The target is the UBX domain of plant UBX domain-containing protein 11 from Arabidopsis thaliana. Its site is a face of beta strands and neighbouring loops, mixing hydrophobic and charged side chains, and the binder is an antibody Fv.

Target sequence: KKASDVHLNIRLPDGSSLQEKFSVTSILRMVKDYVNSNQTIGLGAYDLAVPYPRKVYTDQDLDKSLSELRLFDRQALVV

Starting design: VH: EVQLVQSGAEVKKPGASVKVSCKASGYTFTIYGIHWVRQAPGQGLEWIGYIIPRKGKATYRRKFQGRVTMTADTSTSTVYMELSSLRSEDTAVYYCARGGDGVRYGSGLHYWGQGTLVTVSS VL: DVQVTQSPSSLSASVGDRVTITCRSSQSLDDPFSFNFLSWYLHKPGKAPQLLIYEISYRASGVPDRFSGSGSGTDFTLTISSLQPEDFATYYCQQDYNGLFTFGQGTKVEIK

This is the structural model for those sequences.
Amino acid sequence: KKASDVHLNIRLPDGSSLQEKFSVTSILRMVKDYVNSNQTIGLGAYDLAVPYPRKVYTDQDLDKSLSELRLFDRQALVV
Amino acid sequence: EVQLVQSGAEVKKPGASVKVSCKASGYTFTIYGIHWVRQAPGQGLEWIGYIIPRKGKATYRRKFQGRVTMTADTSTSTVYMELSSLRSEDTAVYYCARGGDGVRYGSGLHYWGQGTLVTVSS
Amino acid sequence: DVQVTQSPSSLSASVGDRVTITCRSSQSLDDPFSFNFLSWYLHKPGKAPQLLIYEISYRASGVPDRFSGSGSGTDFTLTISSLQPEDFATYYCQQDYNGLFTFGQGTKVEIK
């Protein structure tokens, strides 16, 4: 069984980053909630993306699990 | 519309310091870092460093460590780059620049100031 | 510490030619946890640099589709599929490795 954690490295537009661990069963909305709670830079509306090859996650993806989105352990995301 | 407006040209003697300003408008200042890039006559582009305005934290290319200081004033949406112990090879056009909007961005510098000529001569 | 080396240093080409510029990084861009981005810029005297390509292959807003980028690992390429008179300029690649930027030394493209 791989109830393994997914470590994400999330780069904010100011050049700083947030690193956090999620369950592979977490939904993407939980990642976005984490970013919203931990940033102080005044972000408006935004999407998360894998930077290369580019995959942008939209509102349609928010209730999908990280496993469904194929977000594997040790992945960088950009805001 | 995003704009980065820099202070005017400067003439300095060797050993002096220069402080160039970059005033940002058209976006929420704290969201984006500001980079500084220069080009000396006949030379290529050279990255100096960047500042995270929210934290006032800067990262500098090793070559400039100890001679450069970047600061930000969130109340005026302005960043500053100060270069000390000037030498003739510091003569260059200095640019401030910002990354792109949202997920379309990676690291690319999408917005540029007009440039500030700094001349160091005796 | 990251070095980025462009090839060639200069080239001459005619309008309509396909032009290829390469960029080699001393640090691999294949680590999915690190932030590793490769960008290309156009620079003309008296003007601020203009971003052409970011994140290896994506065109910046307003950049014609004759410009394309590709590559992986340590080797990257900017291609101009059909050179136009306005494309004579100096081109720079630039790596962002976890917030540390490095520009290549530049490639001057001359029309003729």
């Amino acid at each position: 069984k791989k109830a393994s954690d997914v470590h994400l490295n999330i780069r904010l537009p100011d050049g700083s980053s947030l690193q956090e661990k999620f369950s592979v069963t977490s939904i993407l909305r939980m990642v976005k909630d984490y970013v919203n709670s931990n940033q102080t830079i005044g972000l408006g509306a935004y999407d998360l993306a894998v930077p290369y090859p580019r995959k942008v996650y939209t509102d349609q993806d928010l209730d999908k699990s990280l496993s469904e989105l194929r977000l594997f352990d040790r992945q960088a995301l950009v805001v | 519309e995003v704009q980065l407006v820099q202070s005017g040209a400067e003439v300095k003697k060797p050993g002096a310091s220069v402080k160039v300003s970059c005033k940002a408008s058209g976006y929420t200042f704290t969201i984006y870092g500001i980079h500084w890039v220069r080009q000396a006559p006949g030379q290529g582009l050279e990255w100096i460093g960047y500042i995270i305005p929210r934290k006032g934290k800067a990262t500098y290319r090793r070559k400039f460590q100890g001679r450069v200081t970047m600061t930000a004033d969130t109340s005026t949406s302005t960043v500053y780059m100060e270069l000390s112990s000037l030498r003739s090879e510091d003569t260059a056009v200095y640019y401030c620049a910002r990354g792109g909007d949202g997920v379309r961005y990676g690291s690319g510098l999408h917005y540029w100031g007009q440039g500030t000529l700094v001349t160091v001569s005796s | 510490d990251v070095q980025v080396t462009q090839s060639p240093s200069s080239l001459s080409a005619s309008v309509g030619d396909r032009v290829t510029i390469t960029c080699r990084s001393s640090q691999s861009l294949d680590d999915p946890f690190s932030f590793n981005f490769l960008s290309w810029y156009l620079h003309k005297p008296g003007k601020a640099p203009q971003l052409l390509i970011y994140e290896i292959s994506y065109r910046a807003s307003g950049v014609p589709d004759r410009f394309s980028g590709s590559g992986s690992g340590t080797d990257f390429t900017l291609t101009i599929s059909s050179l136009q008179p306005e494309d004579f300029a100096t081109y720079y690649c630039q790596q962002d490795y976890n917030g540390l930027f490095t520009f290549g030394q530049g490639t001057k493209v001359e029309i003729k």

Every structure and outcome here is a computed prediction, and none comes from a binding measurement. Residues are numbered sequentially along each chain, not by an antibody scheme. Each variant is made from, and compared with, the best design so far, called the baseline.

What follows from changing heavy-chain Ile31 to Asn, heavy-chain Val103 to Leu and light-chain Pro32 to Glu? Computed binding goes down. Ile31 lies against target Pro13, Ile41, Gly42 and Leu43 and shares a backbone hydrogen bond with Asp14, whereas Asn reaches only Gly42. Leu103 gives up valine's contacts with target Ala49 and Val56, while Glu32 keeps the backbone bond to target Ala76. Lost hydrophobic contact is a plausible cause, though no change is isolated.

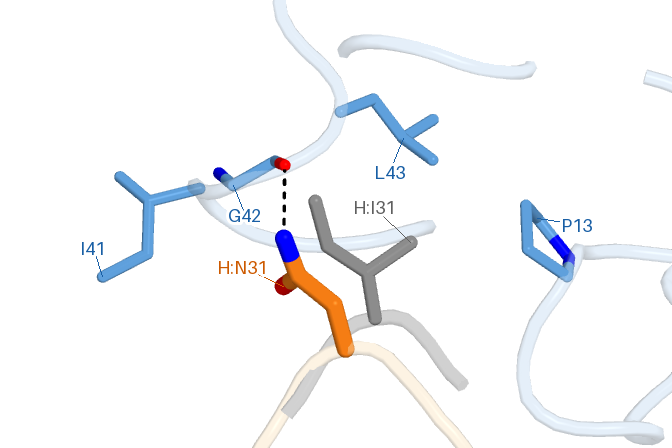
Heavy-chain Ile31 (gray) to Asn (orange), with target Pro13, Ile41, Gly42 and Leu43 in blue. Only one of the repeated predictions is pictured each time, with dashes for its possible hydrogen bonds; some don't hold up in repeat predictions, and the text doesn't count them.

How do heavy-chain Thr30 to Lys, heavy-chain Arg54 to Asn and light-chain Phe33 to Gln fare? Predicted binding stays about level. Lys30 loses a hydrogen bond to target Ile41, and Asn54 loses a salt bridge to target Asp14. Gln33 leaves the ring's patch around target His7, Leu8 and Asn9 and bonds to the Asp73 backbone. New hydrogen bonds elsewhere, to target Val79 and Tyr52, may compensate.

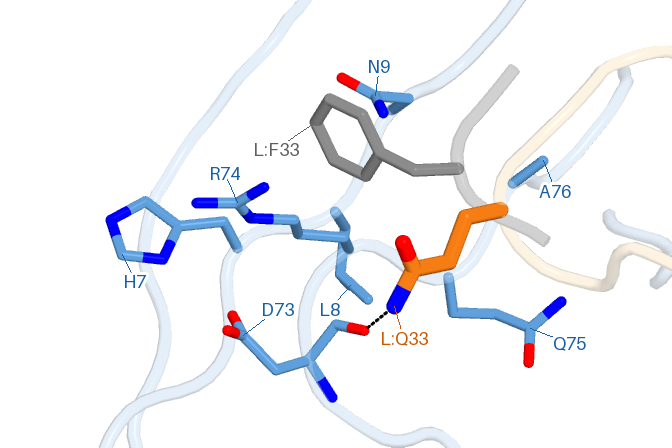
Light-chain Phe33 to Gln, near target His7, Asn9, Asp73 and Arg74.

What about Gly99 to Thr, Val103 to Gly and Arg104 to Phe, all in heavy-chain CDR3? This variant comes out slightly ahead in the prediction and becomes the baseline. Thr99 adds a hydrogen bond to the target Pro13 backbone, Gly103 surrenders valine's contacts, and Phe104, like the arginine, only grazes target Arg54. The new bond may help, but the credit cannot be divided.

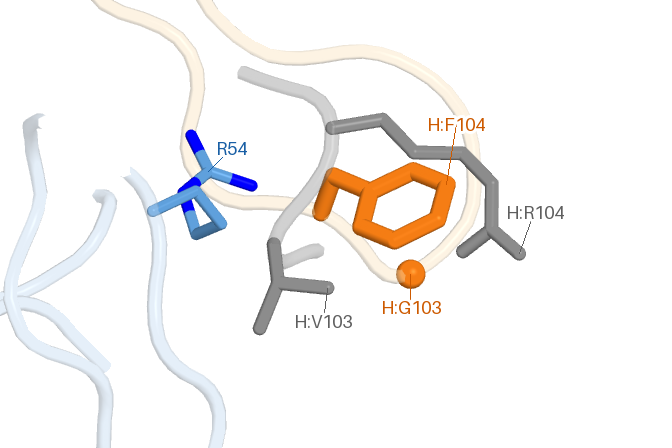
Heavy-chain Val103 to Gly and Arg104 to Phe near target Arg54, with the old binder overlaid on the new pose.

What does heavy-chain Arg54 to Tyr do alone? It is expected to reduce affinity. Tyrosine at this CDR2 position still touches target Thr40 but loses arginine's hydrogen bond to its backbone, and heavy-chain Thr99 loses its bond to target Pro13. Since Asn is tolerated here in combination, the trouble may be the rigid ring more than the missing charge.

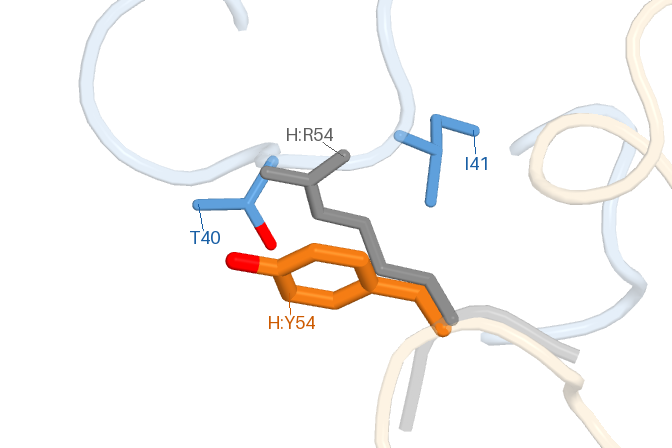
Heavy-chain Arg54 to Tyr, beside target Thr40 and Ile41.

And heavy-chain Arg54 to Tyr together with light-chain Pro32 to Ile and Phe33 to Glu? Computed binding drops steeply. The complex cannot be modelled with confidence, so the new contacts are unknown. Putting a carboxylate where the Phe33 ring covers the target's strands could add to the cost of the tyrosine.

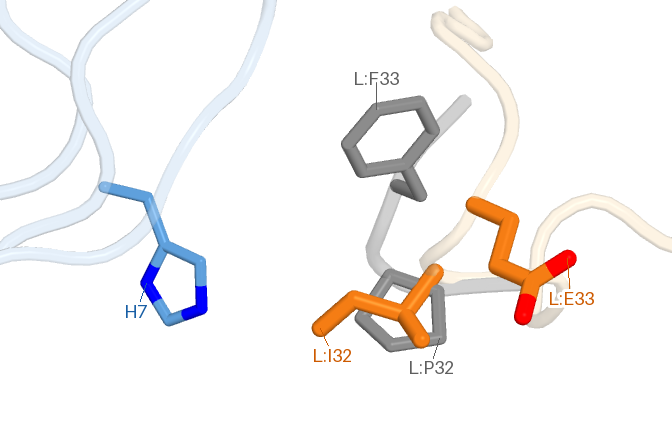
Light-chain Phe33 to Glu and Pro32 to Ile near target His7, with the old binder overlaid on the new pose.

Where do heavy-chain Thr30 to Leu, light-chain Pro32 to Ser and light-chain Ile56 to Val lead? Expected affinity hardly moves. Leu30 touches target Ile41 without threonine's hydrogen bond, and the shorter Val56 no longer reaches target Tyr52. Ser32 keeps the bond to target Ala76 and adds one to the Arg74 backbone, so gains and losses may cancel.

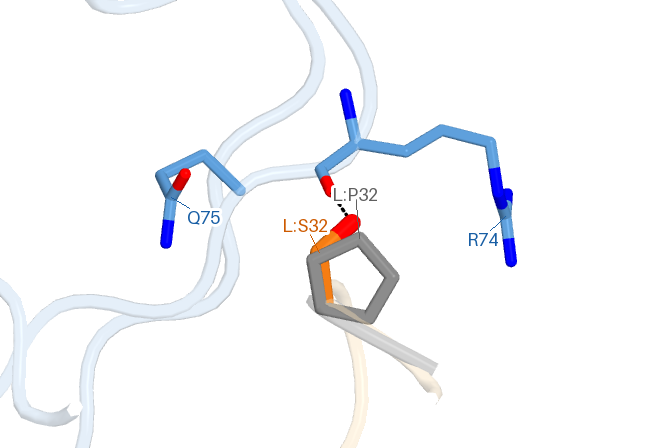
Light-chain Pro32 to Ser, beside target Arg74 and Gln75.

What happens with light-chain Pro32 to Val by itself? The prediction is about the same. Valine rests against target Arg74 in place of proline's backbone bond to Ala76, and light-chain Asp31 gains a salt bridge to that arginine. It looks like an even trade.

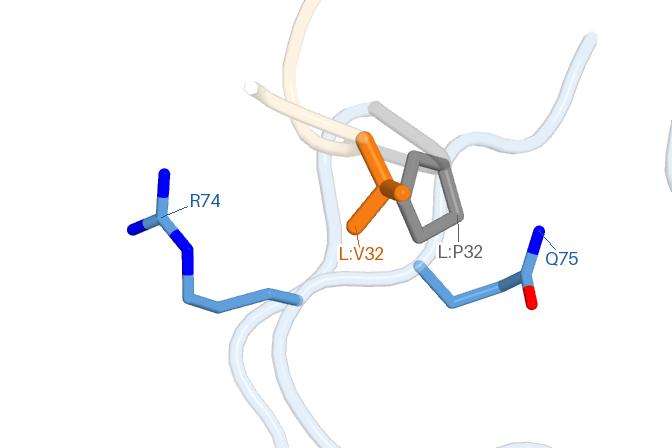
Light-chain Pro32 to Val, beside target Arg74 and Gln75.

How does the design respond to heavy-chain Gly33 to Tyr? It comes out far behind in the prediction, with no reliable placement on the target. This CDR1 glycine just brushes target Pro13 and Asp14, so a large ring probably has no room.

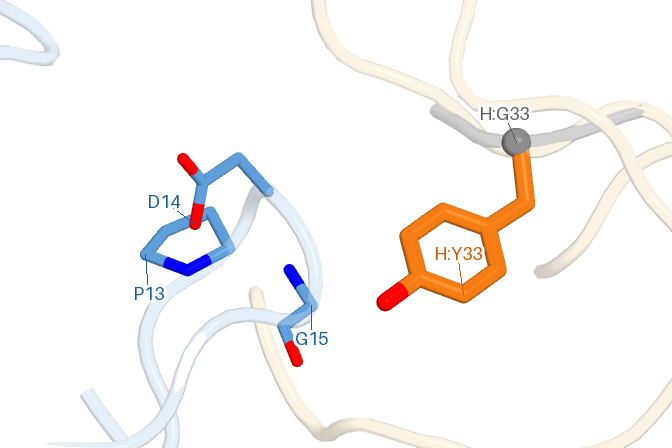
Heavy-chain Gly33 to Tyr near target Pro13, Asp14 and Gly15, with the old binder overlaid on the new pose.

What comes of light-chain Gly99 to Arg, in CDR3? Computed binding goes down. Glycine only skims target Arg11, while arginine presses against both Arg11 and Gly15, bringing two positive charges together. Heavy-chain Thr30 also loses hold of target Ile41. Repulsion likely outweighs the added contact.

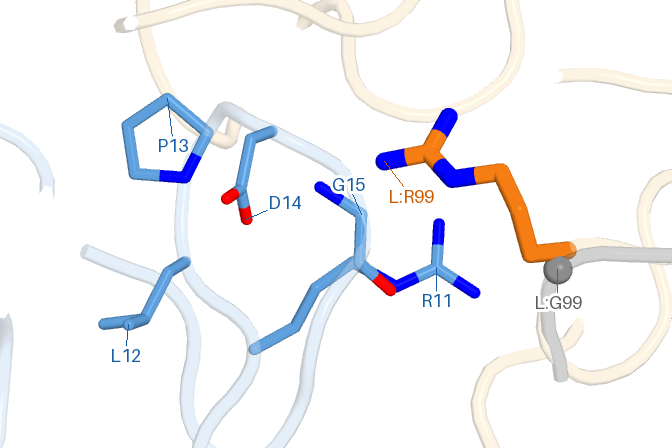
Light-chain Gly99 to Arg, with target Arg11 through Gly15.

What is the effect of heavy-chain Arg54 to Leu, heavy-chain Tyr105 to Glu and light-chain Pro32 to His? Predicted affinity is roughly unchanged, although the pose shifts. Tyr105 hydrogen-bonds to target Arg11 and touches Pro13 and Val78, while Glu has no lasting partner. Leu54 meets target Ile41 instead of Thr40, and His32 leans on target Arg74. New contacts from heavy-chain Gly103 and Phe104 may offset the losses.

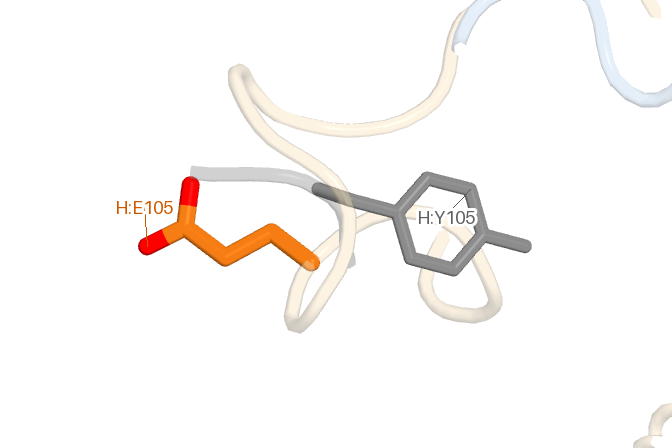
Heavy-chain Tyr105 to Glu, with the old binder overlaid on the new pose and no target residue close enough to draw.

What if heavy-chain Phe104 goes back to Arg? Computed binding holds about steady. Arginine's backbone bonds to target Arg54, which the ring only grazes, while heavy-chain Thr99 loses its bond to target Pro13. Phe104 alone therefore seems not to explain the earlier slight gain, but it stays in the baseline.

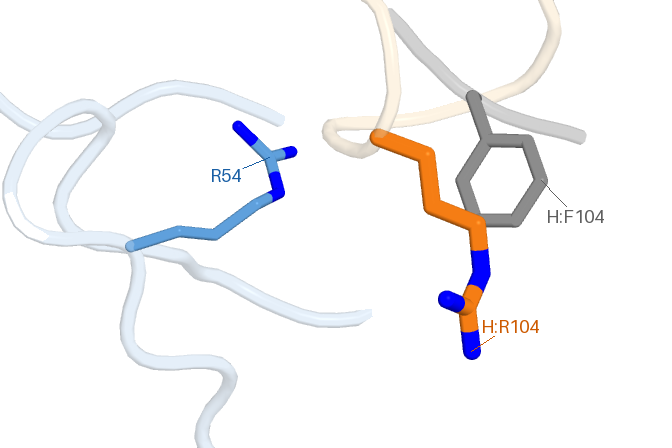
Heavy-chain Phe104 to Arg, beside target Arg54.

How about heavy-chain Thr30 to Phe, heavy-chain Tyr105 to Val and light-chain Phe35 to Lys? They are expected to reduce affinity greatly, and no dependable pose emerges. In the baseline, Thr30 bonds to target Ile41, Tyr105 bonds to target Arg11, and Phe35 covers target Asn9, Ile10, Arg11, Ala76 and Val78. Other variants tolerate replacing Thr30 or Tyr105, so suspicion falls, without proof, on exchanging the Phe35 ring for a positive charge near Arg11.

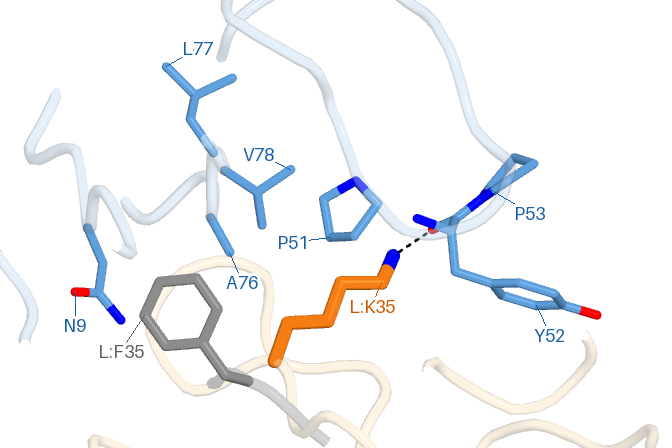
Light-chain Phe35 to Lys, with target Asn9, Pro51, Ala76 and Val78.

What do heavy-chain Phe104 to Glu, light-chain Pro32 to Asn and light-chain Phe37 to Trp yield? The variant falls behind in the prediction. Glu104 bonds through its backbone to target Arg54, Asn32 keeps the bond to target Ala76, and Trp37 extends from target Pro51 to Arg11 and Val78. The heavy chain loses some contacts, including the bond from Thr99 to target Pro13, but this mixed picture does not clearly explain the decline.

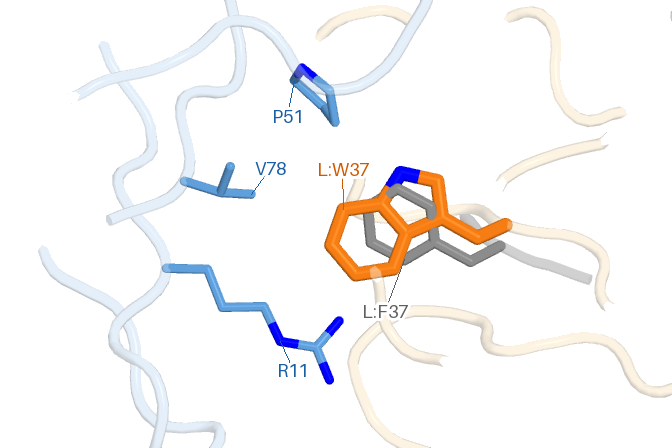
Light-chain Phe37 to Trp, with target Arg11, Pro51 and Val78.

What does light-chain Leu38 to Phe do? Computed binding goes up, and the change joins the baseline. Neither side chain makes lasting contact with the target, but heavy-chain Phe104 now reaches target Ala49. The effect is presumably indirect, perhaps because the larger side chain supports the binding loops from behind.

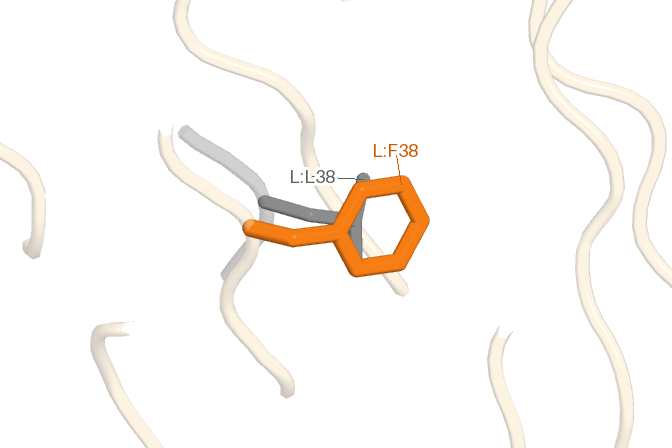
Light-chain Leu38 to Phe, with no target residue close enough to draw.

How do heavy-chain Gly33 to Ala, heavy-chain Phe104 to Arg and light-chain Pro32 to Ser act together? They are expected to reduce affinity. Ala33 touches target Asp14, and Ser32 adds bonds to target Arg74 and Gln75. However, Phe104 in this baseline lies against target Ala49, Arg54, Val56 and Val78, and arginine replaces that fit with a like charge near target Arg54. The salt bridge from light-chain Asp96 to target Arg11 also disappears. Losing the ring may cost more now that it is engaged.

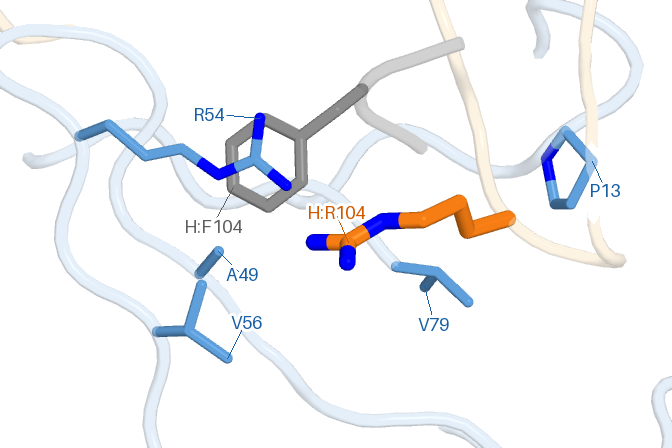
Heavy-chain Phe104 to Arg near target Ala49, Arg54 and Val56, with the old binder overlaid on the new pose.

And heavy-chain Gly33 to Ala on its own? It finishes about level in the prediction and is not kept. Alanine touches target Asp14 and forms a backbone bond with Pro13. A methyl group apparently fits where tyrosine does not, which suggests that the previous loss involves the other changes.

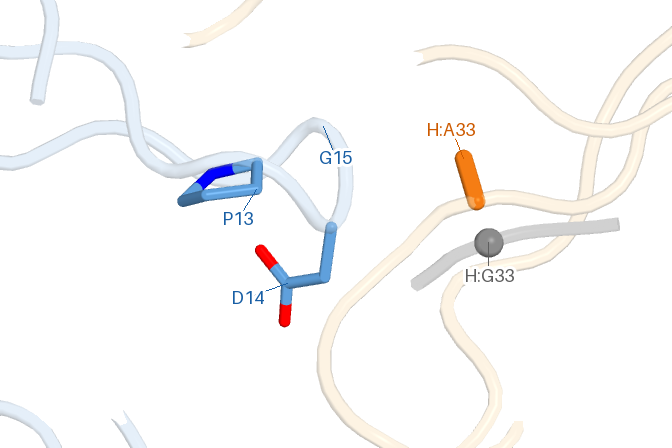
Heavy-chain Gly33 to Ala, with target Pro13, Asp14 and Gly15.

What results from heavy-chain Tyr105 to Glu, heavy-chain Leu109 to Phe and light-chain Ile56 to Phe? The set is expected to enhance affinity and becomes the baseline. Tyr105 and Ile56 have by now lost their earlier contacts, and none of the three positions steadily touches the target before or after. Light-chain Phe35 gains contact with target Leu77. Subtle loop reshaping is possible, but the contacts leave the gain largely unexplained.

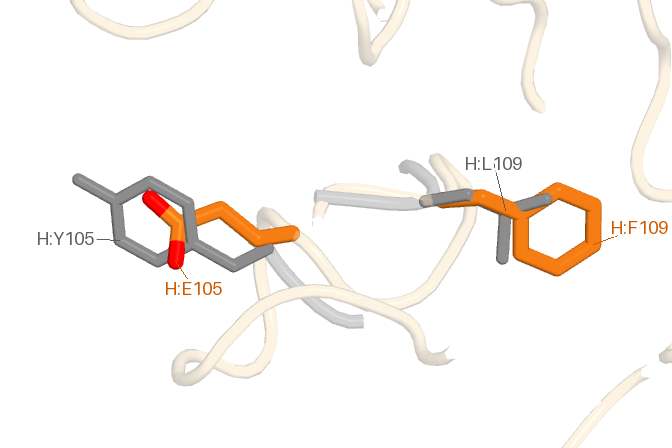
Heavy-chain Tyr105 to Glu and Leu109 to Phe, with no target residue close enough to draw.

What happens with heavy-chain Gly103 to Trp, light-chain Phe33 to Ser and light-chain Phe37 to Val? Computed binding goes down sharply. Where glycine has only a backbone bond to target Val79, Trp103 spreads over Arg11, Leu12, Pro13, Val78 and Val79. But Ser33 retains only target Arg74 from the ring's broad patch, Val37 loses target Pro51, and heavy-chain Phe104 loses target Pro51 and Val78. Added bulk in one loop seemingly cannot replace aromatic contacts in another, and may itself disturb the fit.

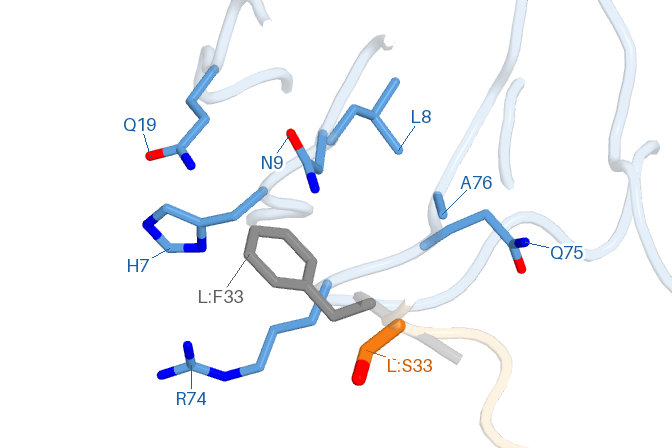
Light-chain Phe33 to Ser, with target His7, Leu8, Asn9, Gln19 and Arg74.

The best design overall carries heavy-chain Gly99 to Thr, Val103 to Gly, Arg104 to Phe, Tyr105 to Glu and Leu109 to Phe, with light-chain Leu38 to Phe and Ile56 to Phe. It comes out far ahead of the start in the prediction, and its interface is modelled with moderate confidence.

Final design: VH: EVQLVQSGAEVKKPGASVKVSCKASGYTFTIYGIHWVRQAPGQGLEWIGYIIPRKGKATYRRKFQGRVTMTADTSTSTVYMELSSLRSEDTAVYYCARTGDGGFEGSGFHYWGQGTLVTVSS VL: DVQVTQSPSSLSASVGDRVTITCRSSQSLDDPFSFNFFSWYLHKPGKAPQLLIYEFSYRASGVPDRFSGSGSGTDFTLTISSLQPEDFATYYCQQDYNGLFTFGQGTKVEIK

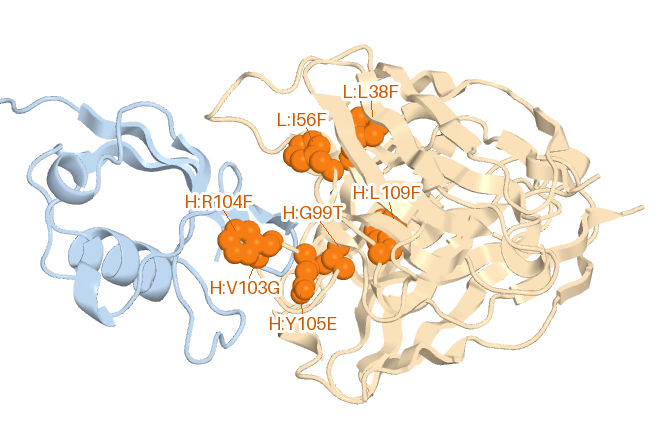
The final complex, with the target pale blue, the binder pale orange and side chains that differ from the start as orange spheres.

The predictions favor a binder that lays aromatic rings across this target. Light-chain Phe33 and Phe35 cover the strands around target Asn9, light-chain Phe37 meets target Pro51, and heavy-chain Phe104 covers target Ala49, Val56 and Val78. Heavy-chain Ile31 and Tyr32 add nonpolar contact with target Pro13. Acidic partners suit the target's arginines, with light-chain Asp96 at target Arg11 and light-chain Glu55 at target Arg54. Heavy-chain Gly103 and light-chain Pro32 bond through their backbones, and the latter position accepts several side chains. Away from direct contact, the predictions favor light-chain Phe38 and, as a group, heavy-chain Glu105 and Phe109 with light-chain Phe56.

They also favor keeping heavy-chain position 33 as small as Gly or Ala, and avoiding tyrosine at heavy-chain position 54, new positive charges close to target Arg11 or Arg54, and combinations that strip several rings from light-chain CDR1.